# Side-chain swaps in a nanobody against a thioredoxin domain-containing protein

The target is a thioredoxin domain-containing protein from Gammaproteobacteria.

Target sequence: MLNEYLFMLMLISAWPAPAEVTNHQVISAVTSEQTQPLSQTDAMIRLKLLNDPLSPVVGAEQPELKIVSFVNYDCIHCKRLDTSLERLLKAYPQIAITYKLISWGPEASTAATRRALSVWIEQPEKFHAFHHALMSDSGMDNGLRIYSALHAAGISLSTYPLNTQNIIEVNKELMRRLHFTGTPTTIIGDSVLTGEVTYEVLEEAVNTALAAAKDEKHLAILTK

Starting nanobody, numbered sequentially: QVQLVESGGALVQPGGSLRLSCAASGFTGDVYSMRWYRQAPGKEREWVAGIYLLLREISYEDSVEGRFTISRDDARNTVYLQMNSLKPEDTAVYYCAATTQLGSRPPRTYWGQGTQVTVSS

The two are predicted to dock like this:
């Protein structure tokens, strides 16, 4: 009886939906440098993936590669993957990661995500430390998790918690449109990596995407 | 580069009014928020009011709501804090803060140097 519930929970959290061919074509179109106009729908997807000012960004100021990470702070697989993402940021100073922060509830889970978005909007330079503290928390003391992360990031408790629920809803709608069914989901160049992957898989995707970005830049120079 | 300069701080009597100004230069079209903070002697800096352009929200700390009004003049690139019904507990250095993104660079928060407001008889 209890094993059936545990099995269903593992299915919900552990198995990403199969990727569709149309998803890869849309991802490639919106993540590459373009010389032709995108459709209105694809232009909106590109904006929300790569240039959304409401989504936190960590890494290079002028990146050669933008990575997109759909994550939530209560997801154990997201926390494990974040260790590899932090290693990637240290190893590749030319990359940046855009975090599309997600929560499906309950309210305690959503509170951490909303606070991280408020930190981004009010003190974006402190976001990385706050994010790292939330992802590194191995304890499950939810009453102190946000408080401890604020202190670790040097953030004053007198800041006003903003109404950021709409940002979360936009990120969830973006996942639905791209047929992403869970977190973590990571976009690196044309690659969509579902679930927790090893550092070596992330690094291979990064090197492939960096090589492709150099080829696009070289071609653009030659065709001027 | 973004630079913020506050002005308008003064000594006023309880119940009086004062308007603070925050003149901004280097603002582009990507302003995230503009906010007022204050720091009383021996206390931590605290948030007072904010215009959050990306959220289309204006918010106030509870003790100033109804007495203070934050506003923005796009033509002069200036943010104001109209302070009415001033109380001695409003005595503080008032700081303007803005979060903005210059081109493709990461957004950053910029602070002014502050302006002194003193409310005493």
């Amino acid at each position: 009886m209890l094993n059936e519930y545990l099995f269903m929970l593992m299915l919900i959290s552990a198995w990403p939906a199969p990727a569709e061919v149309t998803n890869h074509q849309v991802i490639s179109a919106v993540t590459s440098e373009q010389t032709q106009p995108l459709s209105q729908t694809d232009a909106m997807i590109r904006l929300k993936l790569l240039n959304d000012p409401l989504s936190p960004v960590v890494g290079a100021e002028q990146p050669e590669l933008k990575i997109v990470s759909f994550v939530n702070y209560d997801c154990i697989h997201c926390k494990r993957l974040d260790t590899s993402l932090e290693r990637l940021l240290k190893a590749y100073p030319q990359i940046a990661i855009t975090y599309k922060l997600i929560s499906w509830g309950p309210e305690a889970s959503t509170a951490a995500t909303r606070r991280a978005l408020s930190v981004w909007i009010e003190q974006p330079e402190k976001f990385h430390a706050f994010h790292h503290a939330l992802m590194s928390d191995s304890g499950m003391d939810n009453g102190l998790r946000i408080y401890s992360a604020l202190h670790a990031a040097g953030i004053s408790l007198s800041t006003y918690p903003l109404n950021t629920q709409n940002i979360i809803e936009v990120n969830k709608e973006l996942m639905r449109r791209l047929h992403f069914t869970g977190t973590p989901t990571t976009i690196i160049g044309d690659s969509v990596l579902t679930g927790e992957v090893t550092y070596e898989v992330l690094e291979e995707a990064v090197n492939t995407a960096l090589a492709a970005a150099k080829d696009e830049k070289h071609l653009a120079i030659l065709t001027k | 580069q973004v630079q913020l300069v506050e002005s308008g701080g003064a000594l006023v009597q309880p119940g009086g009014s004062l308007r603070l100004s925050c003149a901004a230069s280097g603002f582009t079209g990507d302003v995230y928020s503009m906010r007022w903070y204050r720091q009383a002697p021996g206390k931590e800096r605290e948030w007072v009011a904010g215009i959050y352009l990306l959220l289309r929200e204006i918010s106030y700390e509870d003790s100033v709501e109804g007495r203070f009004t934050i506003s923005r003049d796009d033509a002069r690139n200036t943010v104001y804090l109209q302070m009415n019904s001033l109380k001695p507990e409003d005595t503080a250095v008032y700081y303007c803060a803005a979060t903005t993104q210059l081109g493709s660079r990461p957004p950053r928060t910029y602070w002014g140097q502050g302006t002194q407001v003193t409310v005493s008889s």

All structures and binding changes here are computed predictions, not measurements.

## Ser59 to Pro

The nanobody's Ser59, in CDR2, rests against target Tyr160. With proline here, predicted affinity increases greatly. Pro59 meets the same tyrosine, so the gain may come from a stiffer backbone or a nonpolar ring better suited to an aromatic neighbor. This candidate becomes the parent sequence.

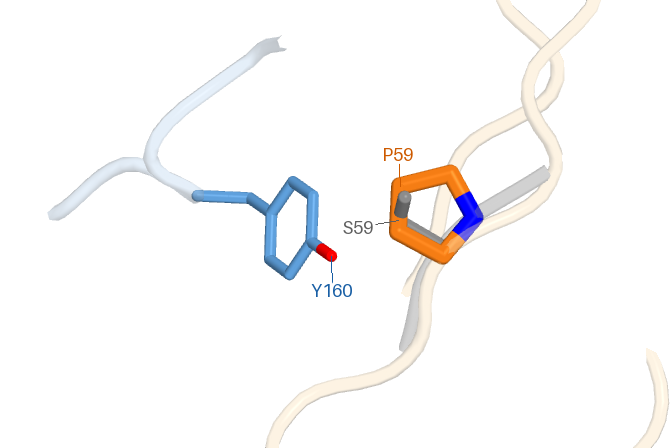
Ser59 to Pro beside target Tyr160, with the old side chain gray, the new one orange and target residues blue. Throughout, dashed lines are the polar contacts of just the one model drawn; the text follows the consensus of the predictions, so the two can differ.

## Pro106 to Lys

In CDR3, Pro106 touches target Glu61. The lysine candidate is predicted to bind more tightly, and the swap is kept. Lys106 contacts target Val57 and Glu61, hydrogen bonding to the backbone of target Gly59 and, through its own backbone, to Glu61. The nanobody's Arg105 now meets Glu61 too. Lysine's reach probably helps, as may its positive charge.

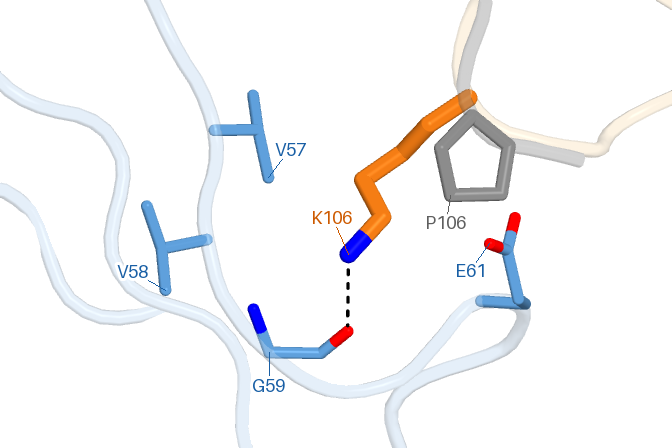
Pro106 to Lys near target Val57, Gly59 and Glu61.

## Arg35 to Phe

Arg35, in CDR1, lies against target Glu122 and hydrogen bonds to its backbone. Predicted affinity decreases sharply with phenylalanine, so arginine stays. The model cannot place this candidate reliably, perhaps because a rigid ring without a hydrogen bond donor cannot replace arginine against the target helix.

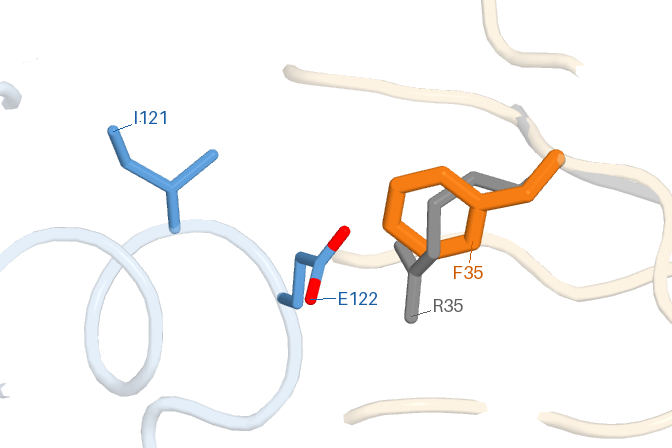
Arg35 to Phe, overlaid on the parent's pose, near target Ile121 and Glu122.

## Tyr52 to Trp, Thr99 to Asn and Thr109 to Trp

Tyr52, in CDR2, contacts target Ile121 and Leu162 and hydrogen bonds to Glu122. Both CDR3 threonines bond to that glutamate's backbone; Thr99 also touches target Pro124, and Thr109's backbone bonds to target Glu125.

This candidate is expected to be a much weaker binder and is dropped. No dependable bound structure emerges. Larger side chains may disrupt the bonds around Glu122, but no single swap can be blamed.

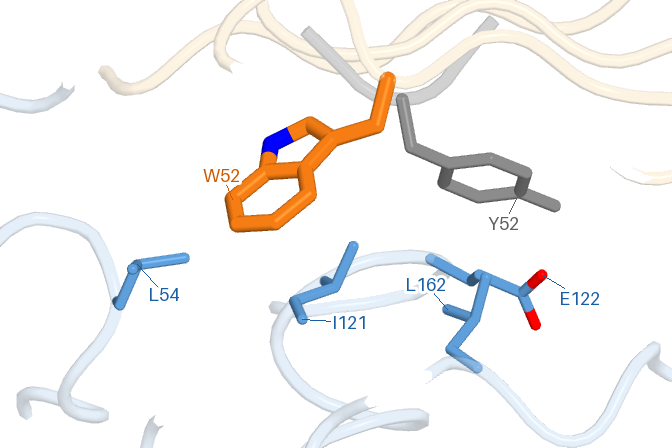
Tyr52 to Trp, overlaid on the parent's pose, near target Ile121, Glu122 and Leu162.

## Pro107 to Leu

Pro107, in CDR3, sits against target Trp120 and Pro124. Leucine decreases predicted affinity and is not kept. It touches both residues, but the neighboring Lys106 loses contact with target Val57, suggesting that proline helps hold the loop's shape.

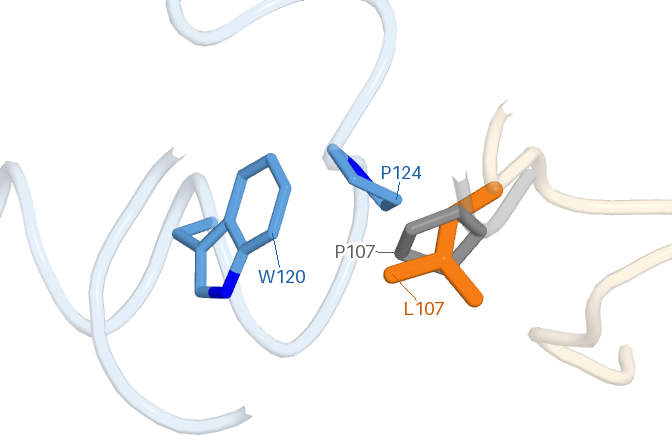
Pro107 to Leu beside target Trp120 and Pro124.

## Tyr32 to Leu, Ser33 to Arg and Arg105 to Lys

In CDR1, Tyr32 contacts target Pro53 and Ser33 grazes target Ile121; in CDR3, Arg105 meets target Glu61. The combination is predicted to bind far more weakly, and the parent sequence stands. The candidate's placement is uncertain. Losing the aromatic ring or crowding position 33 could be responsible, though these effects are not separated.

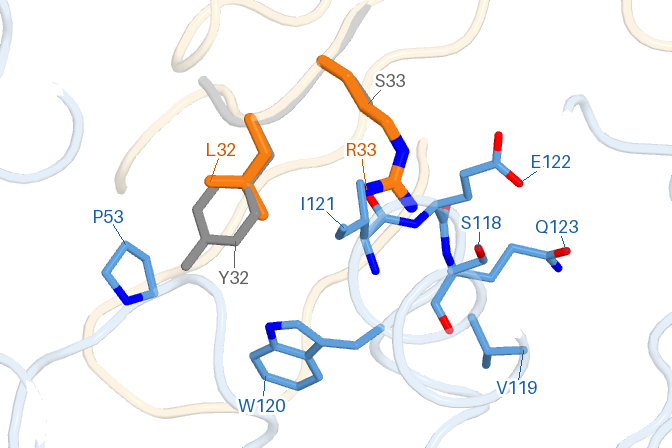
Tyr32 to Leu and Ser33 to Arg, overlaid on the parent's pose, near target Pro53 and Ser118 through Gln123.

## Leu55 to Val

Leu55, in CDR2, nestles against target Ile121 and Leu162. With valine, predicted affinity decreases, so leucine remains. Val55 only brushes these and nearby residues, and Arg105 loses its contact with target Glu61. Valine is probably too short for this hydrophobic patch.

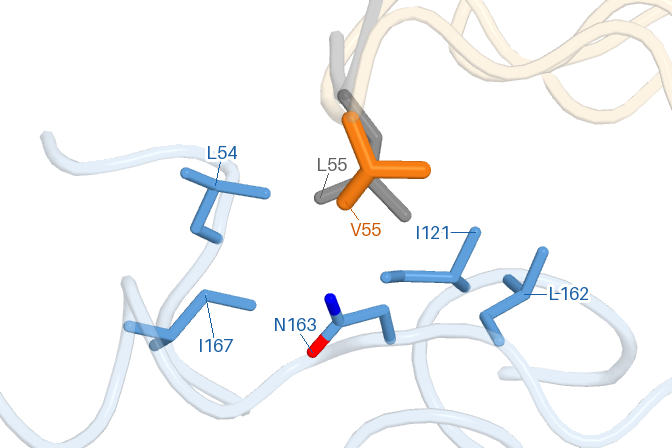
Leu55 to Val among target Ile121, Leu162 and Ile167.

## Asp30 to Leu, Thr100 to Ile and Lys106 to Pro

Neither Asp30 in CDR1 nor Thr100 in CDR3 touches the target consistently, while Lys106 engages target Val57, Gly59 and Glu61. The candidate is expected to be a stronger binder, and all three swaps enter the parent sequence.

Leu30 now meets target Pro53, while Ile100 finds no lasting partner. The restored Pro106 touches only target Glu61, which Arg105 slips away from. The new nonpolar contact may outweigh these losses, but each swap's share is unknown.

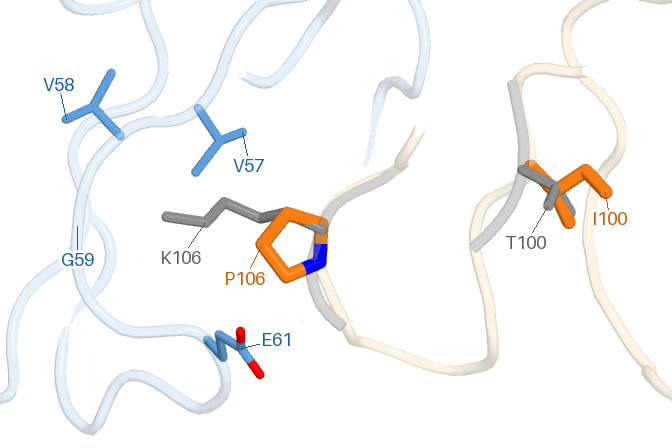
Lys106 to Pro and Thr100 to Ile, with target Val57, Gly59 and Glu61.

## Tyr32 to Trp

In this parent sequence, Tyr32 both leans on target Pro53 and hydrogen bonds to its backbone. The tryptophan candidate is predicted to bind more weakly and is set aside. Trp32 touches target Pro53 and Trp120, but the hydrogen bond disappears, as does Leu30's contact. The added contact apparently cannot repay those losses.

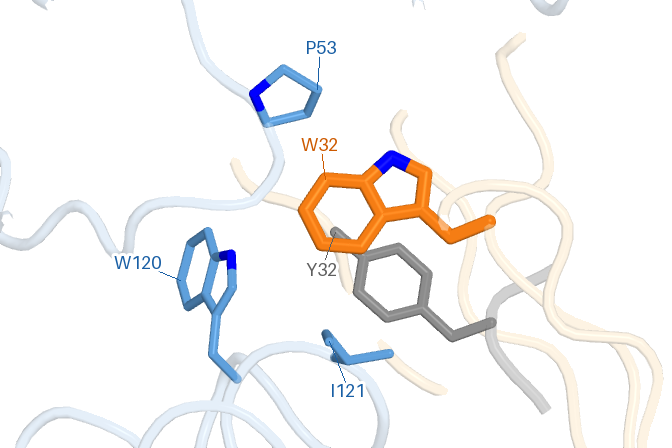
Tyr32 to Trp near target Pro53 and Trp120.

## Glu57 to Asn

Glu57, in CDR2, contacts target Asn163 and hydrogen bonds to its backbone. Predicted affinity decreases steeply with the swap, so glutamate stays. Asn57 makes no sustained contact, probably because the shorter, neutral side chain cannot maintain that bond.

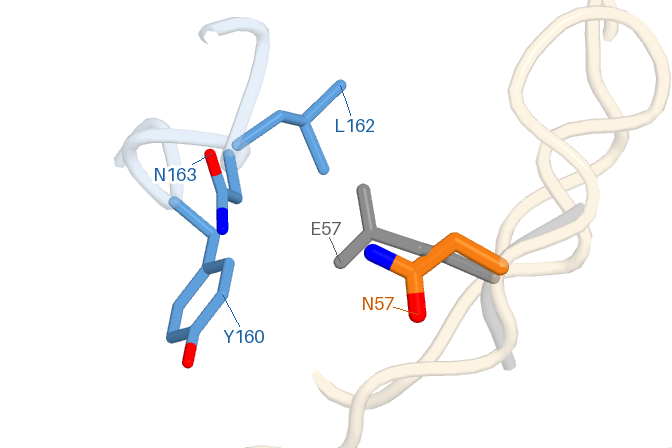
Glu57 to Asn near target Tyr160, Leu162 and Asn163.

## Leu30 to Ile

Leu30 rests on target Pro53. Isoleucine is expected to make a weaker binder and is not carried forward. Ile30 loses that contact, although Thr109 gains a hydrogen bond to target Glu125. Since the two side chains are the same size, shape likely matters: isoleucine branches closer to the backbone.

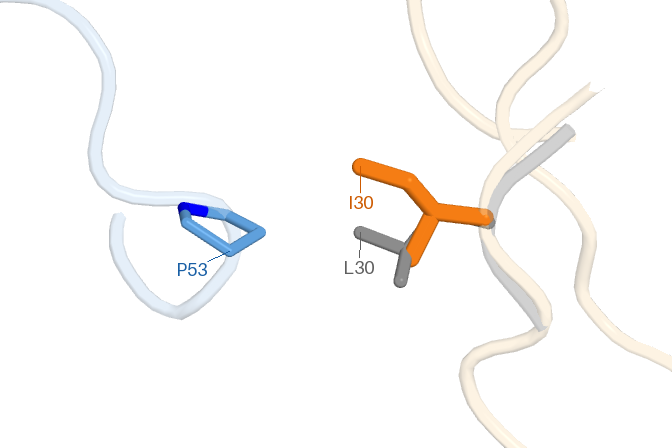
Leu30 to Ile near target Pro53.

## Arg108 to Ala

Arg108, in CDR3, only skims target Pro124 and Glu125. Predicted affinity is essentially unchanged with alanine, and the parent sequence is retained. Ala108 skims the same pair, suggesting that arginine's charge contributes little despite the nearby glutamate.

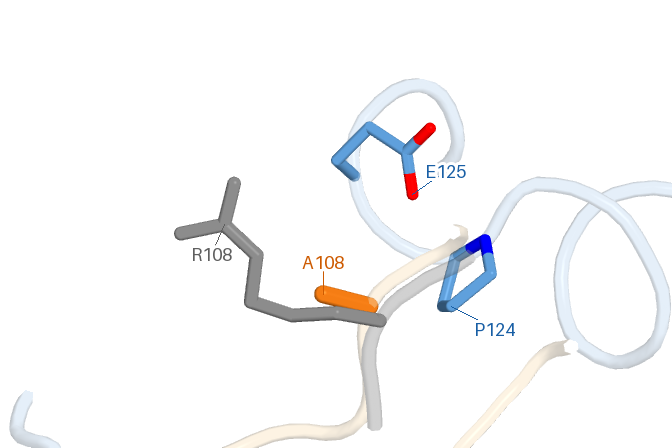
Arg108 to Ala near target Pro124 and Glu125.

## Tyr32 to Leu

This swap, now made alone, replaces the tyrosine that contacts and hydrogen bonds to target Pro53. The candidate is predicted to bind much more weakly, so Tyr32 stays. Leu32 hardly reaches the proline and forms no hydrogen bond. Together with the milder loss for tryptophan, this suggests that both ring and hydroxyl matter.

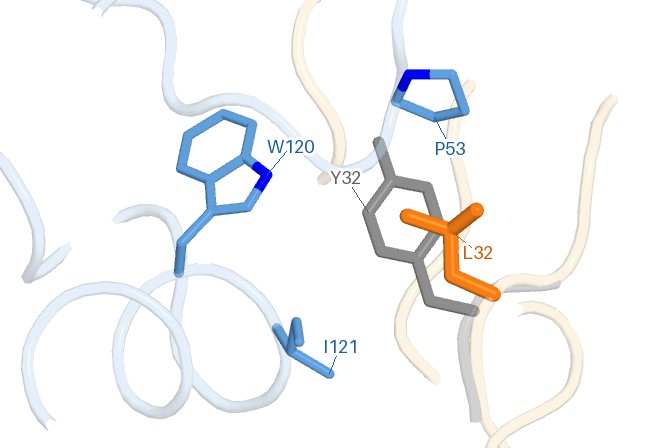
Tyr32 to Leu near target Pro53, Trp120 and Ile121.

## Ser104 to Asp

Ser104, in CDR3, lightly touches target Glu61 and Gln62. Aspartate leaves predicted affinity about level and is not adopted. Asp104 just grazes the glutamate, probably too loosely for their like charges to matter.

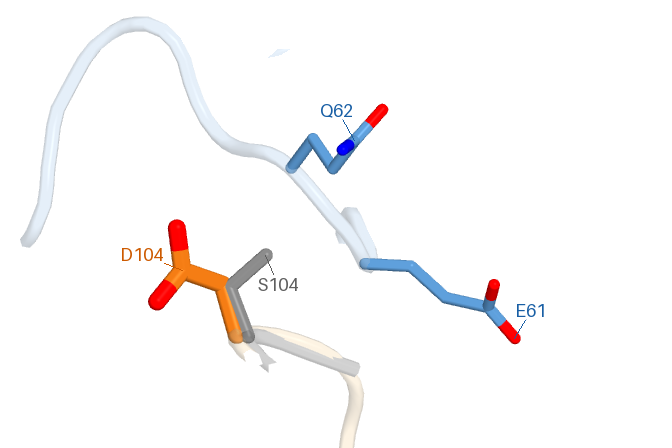
Ser104 to Asp near target Glu61 and Gln62.

## Arg105 to Tyr

Arg105 now makes only a glancing contact with target Glu61. The tyrosine candidate is predicted to bind about as tightly, so arginine remains. Tyr105 lies against target Glu61 and Gln62 and hydrogen bonds to the latter. These added contacts do not explain the unchanged result.

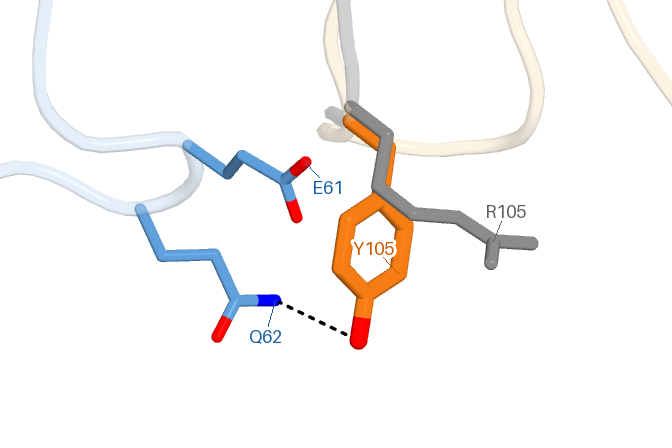
Arg105 to Tyr beside target Glu61 and Gln62.

## Leu54 to Tyr

The nanobody's Leu54, in CDR2, contacts Pro53 and Leu54 of the target. Tyrosine brings a large decrease in predicted affinity and is rejected. It keeps both contacts, but Leu30 leaves target Pro53, and Tyr32 and Thr99 lose their bonds to the backbones of target Pro53 and Glu122, respectively. The bulkier ring may push the surrounding interface out of alignment.

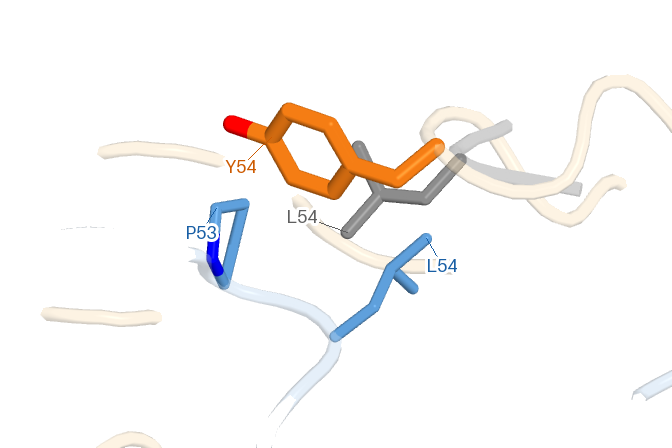
Nanobody Leu54 to Tyr beside target Pro53 and Leu54.

## The resulting sequence

The best candidate overall carries Asp30 to Leu, Ser59 to Pro and Thr100 to Ile. It is predicted to bind far more tightly than the starting nanobody, with a confidently modelled interface.

Final sequence: QVQLVESGGALVQPGGSLRLSCAASGFTGLVYSMRWYRQAPGKEREWVAGIYLLLREIPYEDSVEGRFTISRDDARNTVYLQMNSLKPEDTAVYYCAATIQLGSRPPRTYWGQGTQVTVSS

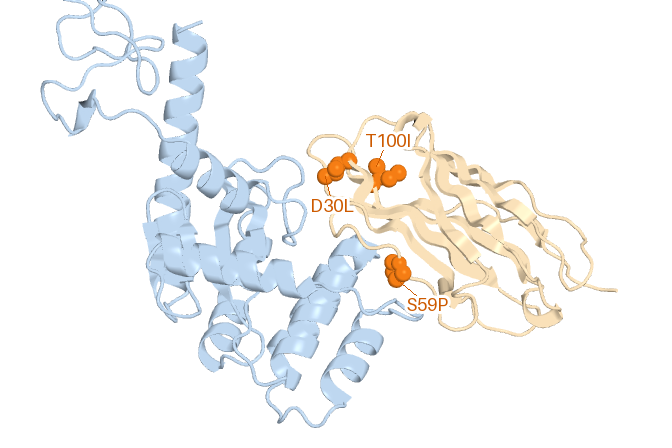
The final complex, with the target pale blue, the nanobody pale orange and side chains that differ from the start as orange spheres.

## What this target wants from a binder

The predictions favor hydrogen bonding side chains around target Glu122: the nanobody's Arg35, Thr99 and Thr109 reach its backbone, and Tyr52 its side chain. They also favor Glu57 at target Asn163 and Tyr32, with both ring and hydroxyl, at target Pro53.

Nonpolar contacts appear to depend on fit. The model prefers leucine at 30 and 54 against target Pro53, and at 55 against target Ile121, Leu162 and Ile167. It prefers proline at 59 against target Tyr160, and at 107 against target Trp120 and Pro124. Framework residues Arg45, Trp47 and Trp111 add contacts along the target loop from Leu157 to Tyr160, though they remain untested.

Positions 104, 105 and 108 tolerate the single swaps tried, and lysine at 106 is favored as a lone swap, although the best candidate has proline. The predictions argue against shortening side chains at 55 or 57, changing the branching at 30, adding bulk at 54, or giving up the hydrogen bonds at 32 and 35.